# Mutating a nanobody against an SRPBCC family protein

The target was an SRPBCC family protein from Dothideomycetidae.

Target sequence: MVHIHTQTEIAASPEKVREIFLDFAKLSEWHKTVFKEIHYAPGKTSPDVGDKLKVIGEGMTFEPIVVENSAQKFAWIGSLPYIFTGVHAYHFRHSQENPGNTTFVQEENFSGLLSFLMWTSMGSRTKAGFEKINADLKARAESS

Starting nanobody, numbered sequentially along the chain: EVQLVESGGGLVQAGGSLRLSCVASGITISGRMMAWYRQPPGNERDWVATIAGINPVYADSVKGRFTVSRDNAKNTLYLQMNSLEPEDTATYYCWDFDDRIWGQGTLVTVSS

The two are predicted to dock like this:
């Protein structure tokens, strides 16, 4: 099992940070690299549990299924059949360090026969991508 | 008609263990993406674990303590819960992603 973790402090409320992150229609206003577009399920304007999203990333497209969407957490699962399953969680936590602000956490866990090999070939580039999202979201949330 | 029926909940002391069962009817669970969720009193329903084929994934809060599995012959999904903490107190629900249905839930209470 492979685990990737990043976090950053954002000088904005968890509610605001979450609203910015989940407003996929405006994604390109603040982030253009790791994710180029995220599309809600057909006919939807929000990412509800069970929805299959379409994510157009740099160099790849995938269709994760939403498993959680709550006030402090958004999570989805992606899988390649018979190879691996990965869960990615975005946490909008109340900051202990700076009351009123957000500790934004990204976590990814893989399960499957090839999870070790995927970590050794993708892990550092994936973490760098998470950090880019972190920086862009921070800049957007703090600029209003 | 597709139905999911959870059982195995109850009162247990912190550090204890329980195994929850979810018996399915109207579908065959083999190979399906299925999940456990829980709803703590007064709170939103939280994702706990998913099994897709043979590959389980877990919420960080339960990883290393909970194990999801299935018995295809009994058409039953399981959640083995070890090292229980008071924060695990919740009604636990089984979920089928294909039919998008919930079971009725089973209450787990963990006392300190």
């Amino acid at each position: 099992m492979v685990h990737i973790h990043t976090q950053t402090e954002i000088a904005a409320s968890p509610e605001k940070v979450r609203e910015i992150f989940l407003d996929f229609a405006k994604l390109s206003e603040w982030h253009k690299t790791v994710f180029k577009e995220i599309h809600y399920a057909p006919g939807k304007t929000s990412p509800d549990v069970g929805d299959k999203l379409k994510v157009i990333g740099e160099g790849m497209t995938f269709e994760p299924i939403v498993v959680e969407n709550s006030a402090q957490k958004f999570a989805w699962i992606g899988s390649l059949p018979y190879i691996f399953t990965g869960v990615h969680a975005y946490h909008f936590r109340h900051s202990q360090e700076n009351p009123g602000n957000t500790t934004f956490v990204q976590e990814e866990n893989f399960s499957g026969l090839l999870s070790f090999l995927m970590w050794t070939s993708m892990g550092s580039r994936t973490k760098a991508g998470f950090e880019k999202i972190n920086a862009d979201l921070k800049a957007r949330a703090e600029s209003s | 008609e597709v139905q999911l029926v959870e059982s195995g909940g109850g009162l247990v002391q912190a550090g204890g263990s329980l195994r929850l069962s979810c018996v399915a009817s109207g579908i065959t669970i083999s190979g399906r993406m299925m999940a456990w969720y829980r709803q703590p009193p007064g709170n939103e329903r939280d994702w706990v674990a998913t099994i897709a084929g043979i590959n389980p994934v877990y919420a960080d809060s339960v990883k290393g303590r909970f194990t999801v599995s299935r018995d295809n012959a009994k058409n039953t999904l399981y959640l083995q819960m070890n090292s229980l903490e008071p924060e695990d107190t919740a009604t636990y629900y089984c979920w089928d992603f294909d039919d998008r249905i919930w079971g009725q839930g089973t209450l787990v209470t963990v006392s300190s």

All structures and binding changes described here were predicted by computation, not measured.

## Pro56Arg, Tyr58Ser and Arg100His

The first mutant had arginine in place of Pro56, serine in place of Tyr58 and histidine in place of Arg100. Predicted binding fell sharply, and the starting design remained the parent.

In that parent, Arg100 of CDR3 made a salt bridge with the target's Asp51, hydrogen-bonded to the backbone of neighbouring Val49 and Gly50, and lay against Gly50. In CDR2, the Pro56 backbone hydrogen-bonded to target Ser111, while Tyr58 grazed target Val87. The mutant could not be placed reliably, and no single mutation could be blamed.

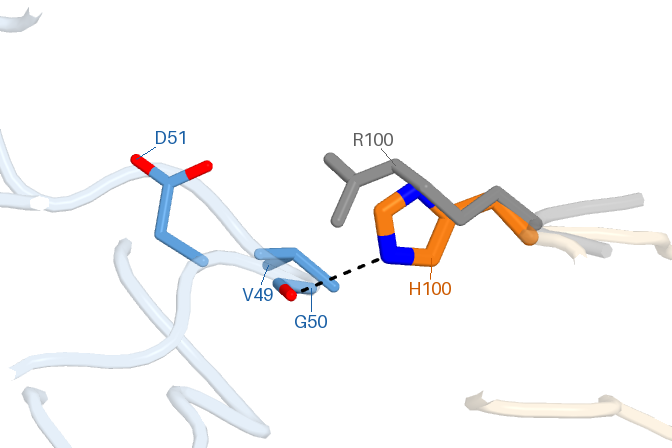
Histidine in place of Arg100 near target Val49, Gly50 and Asp51, with the old side chain gray, the new one orange and target residues blue. Dashes in these pictures mark polar contacts in a single prediction; only those that persist from model to model count as bonds in the text.

## Arg100Lys

Lysine in place of Arg100 was expected to leave the complex about as stable as before, and was not kept. Lysine lost the backbone hydrogen bonds but retained the packing on target Gly50 and the salt bridge to Asp51. A long, positive side chain apparently mattered more than those bonds.

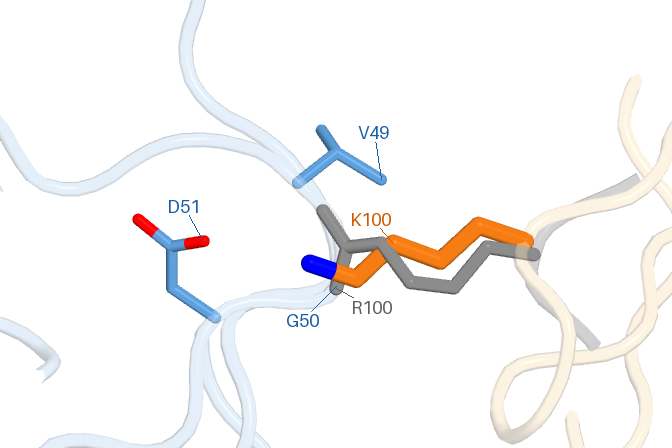
Lysine in place of Arg100, with target Val49, Gly50 and Asp51.

## Thr50Asn

With asparagine in place of Thr50 in CDR2, predicted binding was impaired, so the parent stood. Both residues rested against the target's Ile77, and the contacts alone did not explain the loss. A polar amide was plausibly a poorer neighbour for that hydrocarbon side chain.

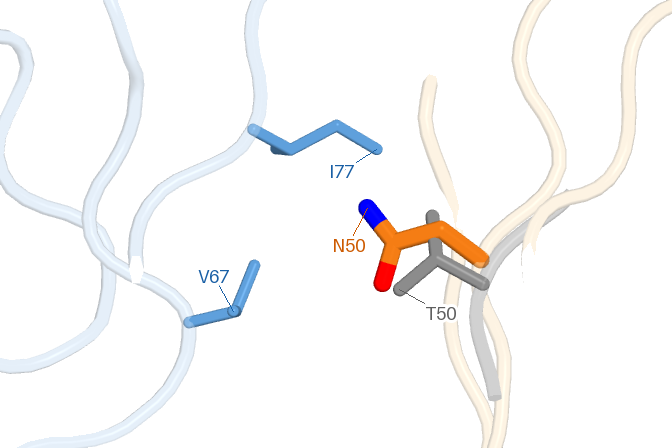
Asparagine in place of Thr50, with target Val67 and Ile77.

## Thr50Ile

When isoleucine was introduced in place of Thr50, predicted binding improved, and this mutant became the parent.

Isoleucine kept the contact with target Ile77 and also reached Val67, probably filling this hydrophobic strand surface better than threonine had. The nanobody's framework Asp46 gained packing on target Glu68 and Lys73, with a salt bridge to the lysine. Meanwhile, its Trp47 lost packing and a backbone hydrogen bond with Glu68, and its Val57 left Ile77.

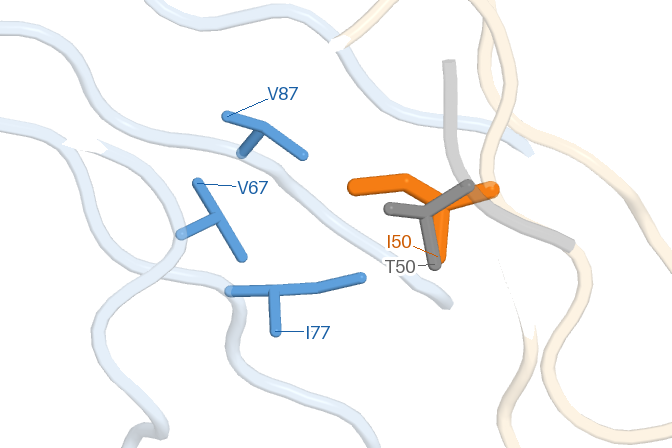
Isoleucine in place of Thr50, with target Val67, Ile77 and Val87.

## Pro56Leu

As for leucine in place of Pro56, the mutant was predicted to bind about as well as the parent and was set aside. The backbone hydrogen bond to target Ser111 gave way to glancing contacts with Ser111 and Met1. The nanobody's adjacent Asn55 gained packing and a hydrogen bond with target Thr85, perhaps offsetting the loss.

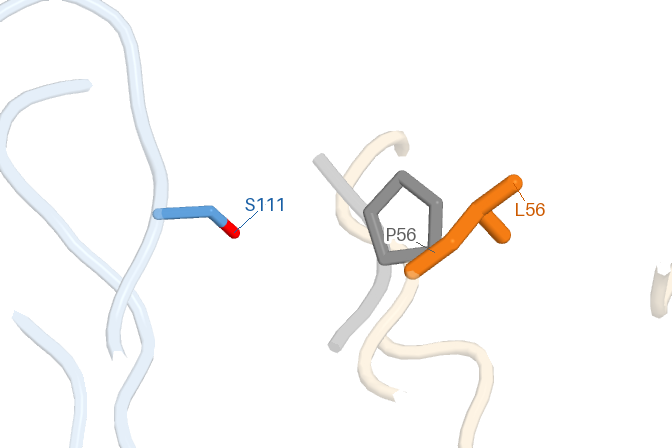
Leucine in place of Pro56, with target Ser111.

## Ala52Lys, Val57Tyr and Asp99Ala

Relative to the parent, lysine in place of Ala52, tyrosine in place of Val57 and alanine in place of Asp99 made a better predicted binder. All three were carried forward.

In CDR2, Val57 had packed against target Thr85 and Val87, whereas the larger tyrosine covered Thr85 and Ile77. The nanobody's Ile50 lost its own contact with Ile77. Ala52 had brushed target Ser79 and Thr85, and lysine brushed only Ser79. Neither residue at CDR3 position 99 held a lasting contact. An aromatic ring suited the exposed strands chemically, but its contribution was not isolated.

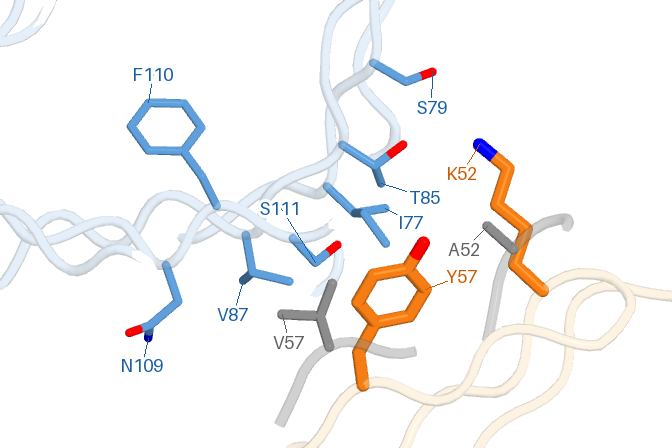
Tyrosine in place of Val57 and lysine in place of Ala52, with target residues including Ile77, Ser79, Thr85 and Val87.

## Arg100Lys in the Tyr57 parent

Lysine in place of Arg100 was tried again in the new parent. The prediction showed essentially no change in binding, and arginine stayed. Lysine again gave up the backbone hydrogen bonds while holding target Gly50 and Asp51. It also avoided arginine's close approach to the like-charged target Lys44, with no evident net benefit.

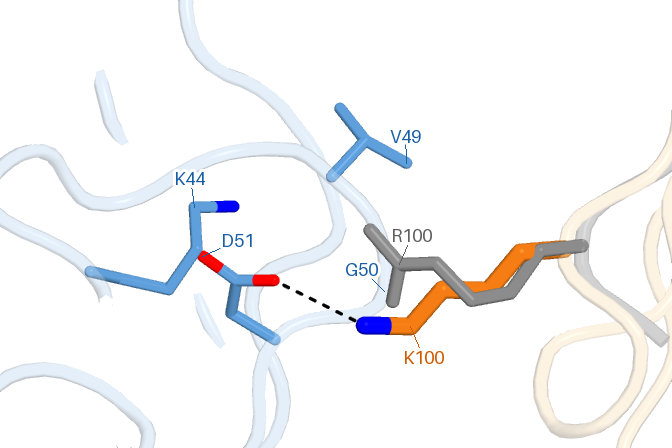
Lysine in place of Arg100, with target Lys44, Val49, Gly50 and Asp51.

## Arg100Asn

Asparagine in place of Arg100 was expected to weaken the complex greatly, and was rejected. No dependable bound structure emerged, so its contacts were unknown. Asparagine can donate hydrogen bonds, but it is short and neutral and could not have reproduced the salt bridge to target Asp51. This single mutation suggested that position 100 anchored the interface.

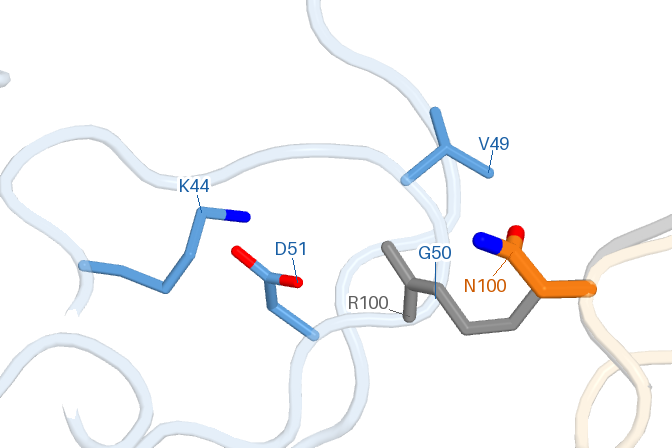
Asparagine in place of Arg100, laid onto the parent's pose, with target Lys44, Val49, Gly50 and Asp51.

## Met33Phe, Lys52Arg and Arg100Asp

With phenylalanine in place of Met33, arginine in place of Lys52 and aspartate in place of Arg100, predicted binding was severely impaired. The parent was retained.

Met33 of CDR1 had lain against target Ile65 and Ile77, and Lys52 had only skimmed target Ser79. The mutant's binding position was too uncertain to interpret. Putting a negative charge where arginine had paired with target Asp51 was a likely liability, although the other mutations may have contributed.

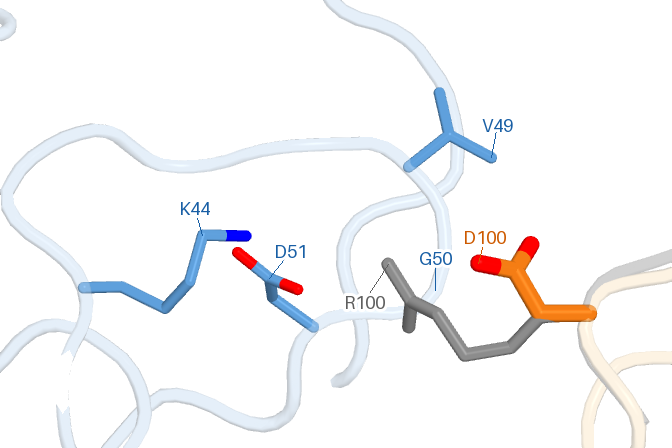
Aspartate in place of Arg100, laid onto the parent's pose, with target Lys44, Val49, Gly50 and Asp51.

## Arg100Phe

When phenylalanine went in place of Arg100, predicted binding dropped steeply, and the mutant was discarded. Again there was no trustworthy model of the complex. The ring offered bulk, but neither a charge for target Asp51 nor donors for the adjacent backbone, so size alone seemed insufficient.

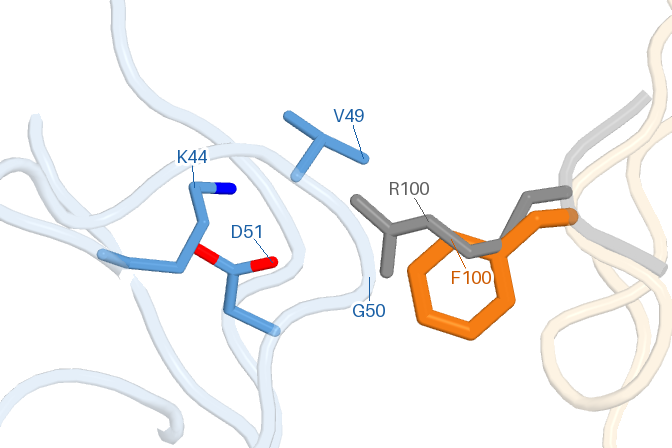
Phenylalanine in place of Arg100, with target Lys44, Val49, Gly50 and Asp51.

## Trp95Met

As for methionine in place of Trp95 in CDR3, predicted binding stayed about level, and the parent was unchanged. Tryptophan had packed against target Val49, which methionine hardly reached, and the nanobody's Arg100 lost its hydrogen bond to target Gly50. Neither interaction appeared essential.

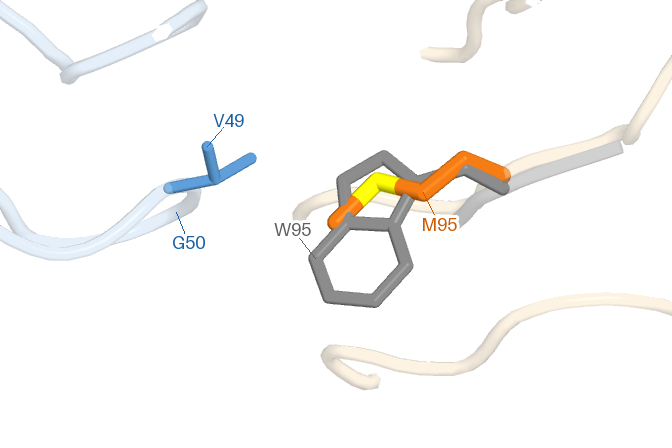
Methionine in place of Trp95, with target Val49 and Gly50.

## Pro56Leu in the Tyr57 parent

Relative to the current parent, leucine in place of Pro56 gave a better predicted binder, which became the new parent.

Neither residue made a persistent target contact here. However, the nanobody's Tyr57 gained a hydrogen bond to target Thr85 and packing on Val87, and its Ile50 regained target Ile77. Removing proline's backbone constraint may have let CDR2 settle more closely. The same mutation had been neutral beside Val57, so its value evidently depended on the surrounding sequence.

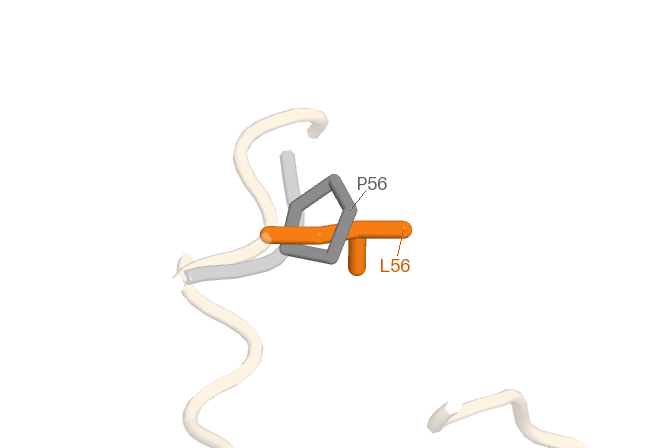
Leucine in place of Pro56, with no target residue close enough to be drawn.

## Ile50Val, Phe97Met and Arg100His

The next mutant combined valine in place of Ile50, methionine in place of Phe97 and histidine in place of Arg100. Predicted binding was much reduced, and none was kept.

Valine held target Ile77 but lost Val67. Phe97 of CDR3 had packed on target Gly50, Ile65 and Val67, where methionine made only light contact. Histidine, shorter than arginine and usually neutral, kept packing and a hydrogen bond with target Gly50 but lost the Asp51 salt bridge. The nanobody's Asp46 also lost its bridge to target Lys73. These losses could not be weighed separately.

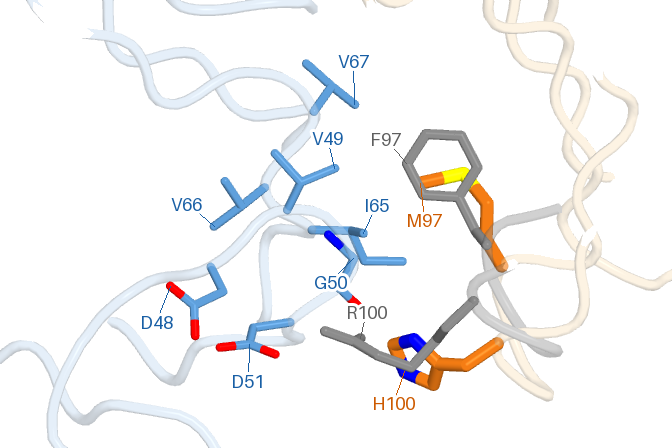
Histidine in place of Arg100 and methionine in place of Phe97, with target residues including Gly50, Asp51, Ile65 and Val67.

## Met33Pro, Ile50Thr and Tyr57Phe

Proline in place of Met33, threonine in place of Ile50 and phenylalanine in place of Tyr57 were together expected to weaken the complex, and the parent stood.

Proline lost methionine's contact with target Ile65, and threonine reached Ile77 but not Val67. Phenylalanine packed on target Ile77, Thr85 and Val87, but lacked a hydroxyl to bond with Thr85. The nanobody's Trp47 recovered its contacts with target Glu68 while its Asp46 lost the Lys73 salt bridge, reversing the exchange seen when Ile50 arrived. Any of the mutations could have contributed.

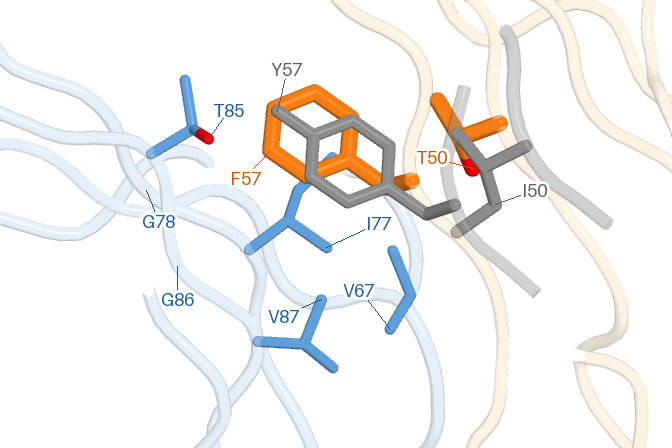
Phenylalanine in place of Tyr57 and threonine in place of Ile50, with target residues including Val67, Ile77, Thr85 and Val87.

## Ile50Met, Tyr57Gln and Arg100Lys

With methionine in place of Ile50, glutamine in place of Tyr57 and lysine in place of Arg100, predicted binding was greatly impaired, and the mutant was dropped.

Methionine kept target Ile77 but missed Val67. Glutamine retained only target Val87, losing Ile77 and the Thr85 hydrogen bond. Lysine, previously tolerated alone, now packed on target Gly50 without bridging to Asp51. The salt bridge from the nanobody's Asp46 to target Lys73 also disappeared. Poorer CDR2 packing may have loosened the wider interface, though the effects were not separated.

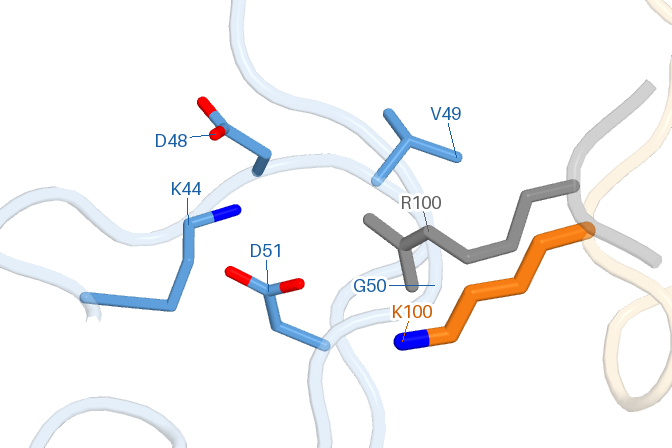
Lysine in place of Arg100, with target Lys44, Asp48, Val49, Gly50 and Asp51.

## What the predictions favored

The best design carried Ile50, Lys52, Leu56, Tyr57 and Ala99. It was predicted to bind far better than the starting nanobody, with a confidently modelled interface.

Final sequence: EVQLVESGGGLVQAGGSLRLSCVASGITISGRMMAWYRQPPGNERDWVAIIKGINLYYADSVKGRFTVSRDNAKNTLYLQMNSLEPEDTATYYCWDFDARIWGQGTLVTVSS

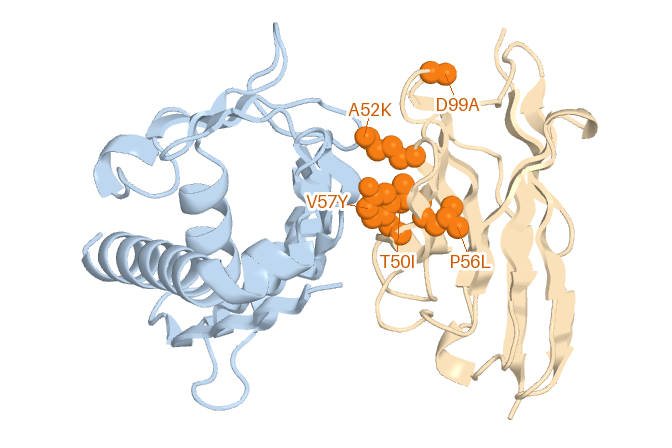
The whole final complex, with the target pale blue, the nanobody pale orange and side chains that differ from the start as orange spheres.

At the target's Val49 to Asp51 loop, the predictions favored a long, positive side chain at nanobody position 100. Arginine served, as did lysine when introduced alone, while every mutant with a neutral or acidic residue there fared far worse.

On the target's strands, they favored hydrophobic coverage: isoleucine at nanobody position 50 spanning Val67 and Ile77, and tyrosine at 57 covering Ile77 and Val87 while bonding to Thr85. Leucine at 56 helped in the Tyr57 parent, apparently indirectly. The nanobody's Met33 and Phe97 covered target Ile65, but were never changed alone. Its framework added Trp47 against target Val67 and Val87, backbone-directed hydrogen bonds from Tyr37 and Glu44, and the Asp46 salt bridge to target Lys73.

The predictions argued against polar residues at position 50, against combinations that thinned this hydrophobic packing, and most clearly against removing the positive charge facing the target's Asp51.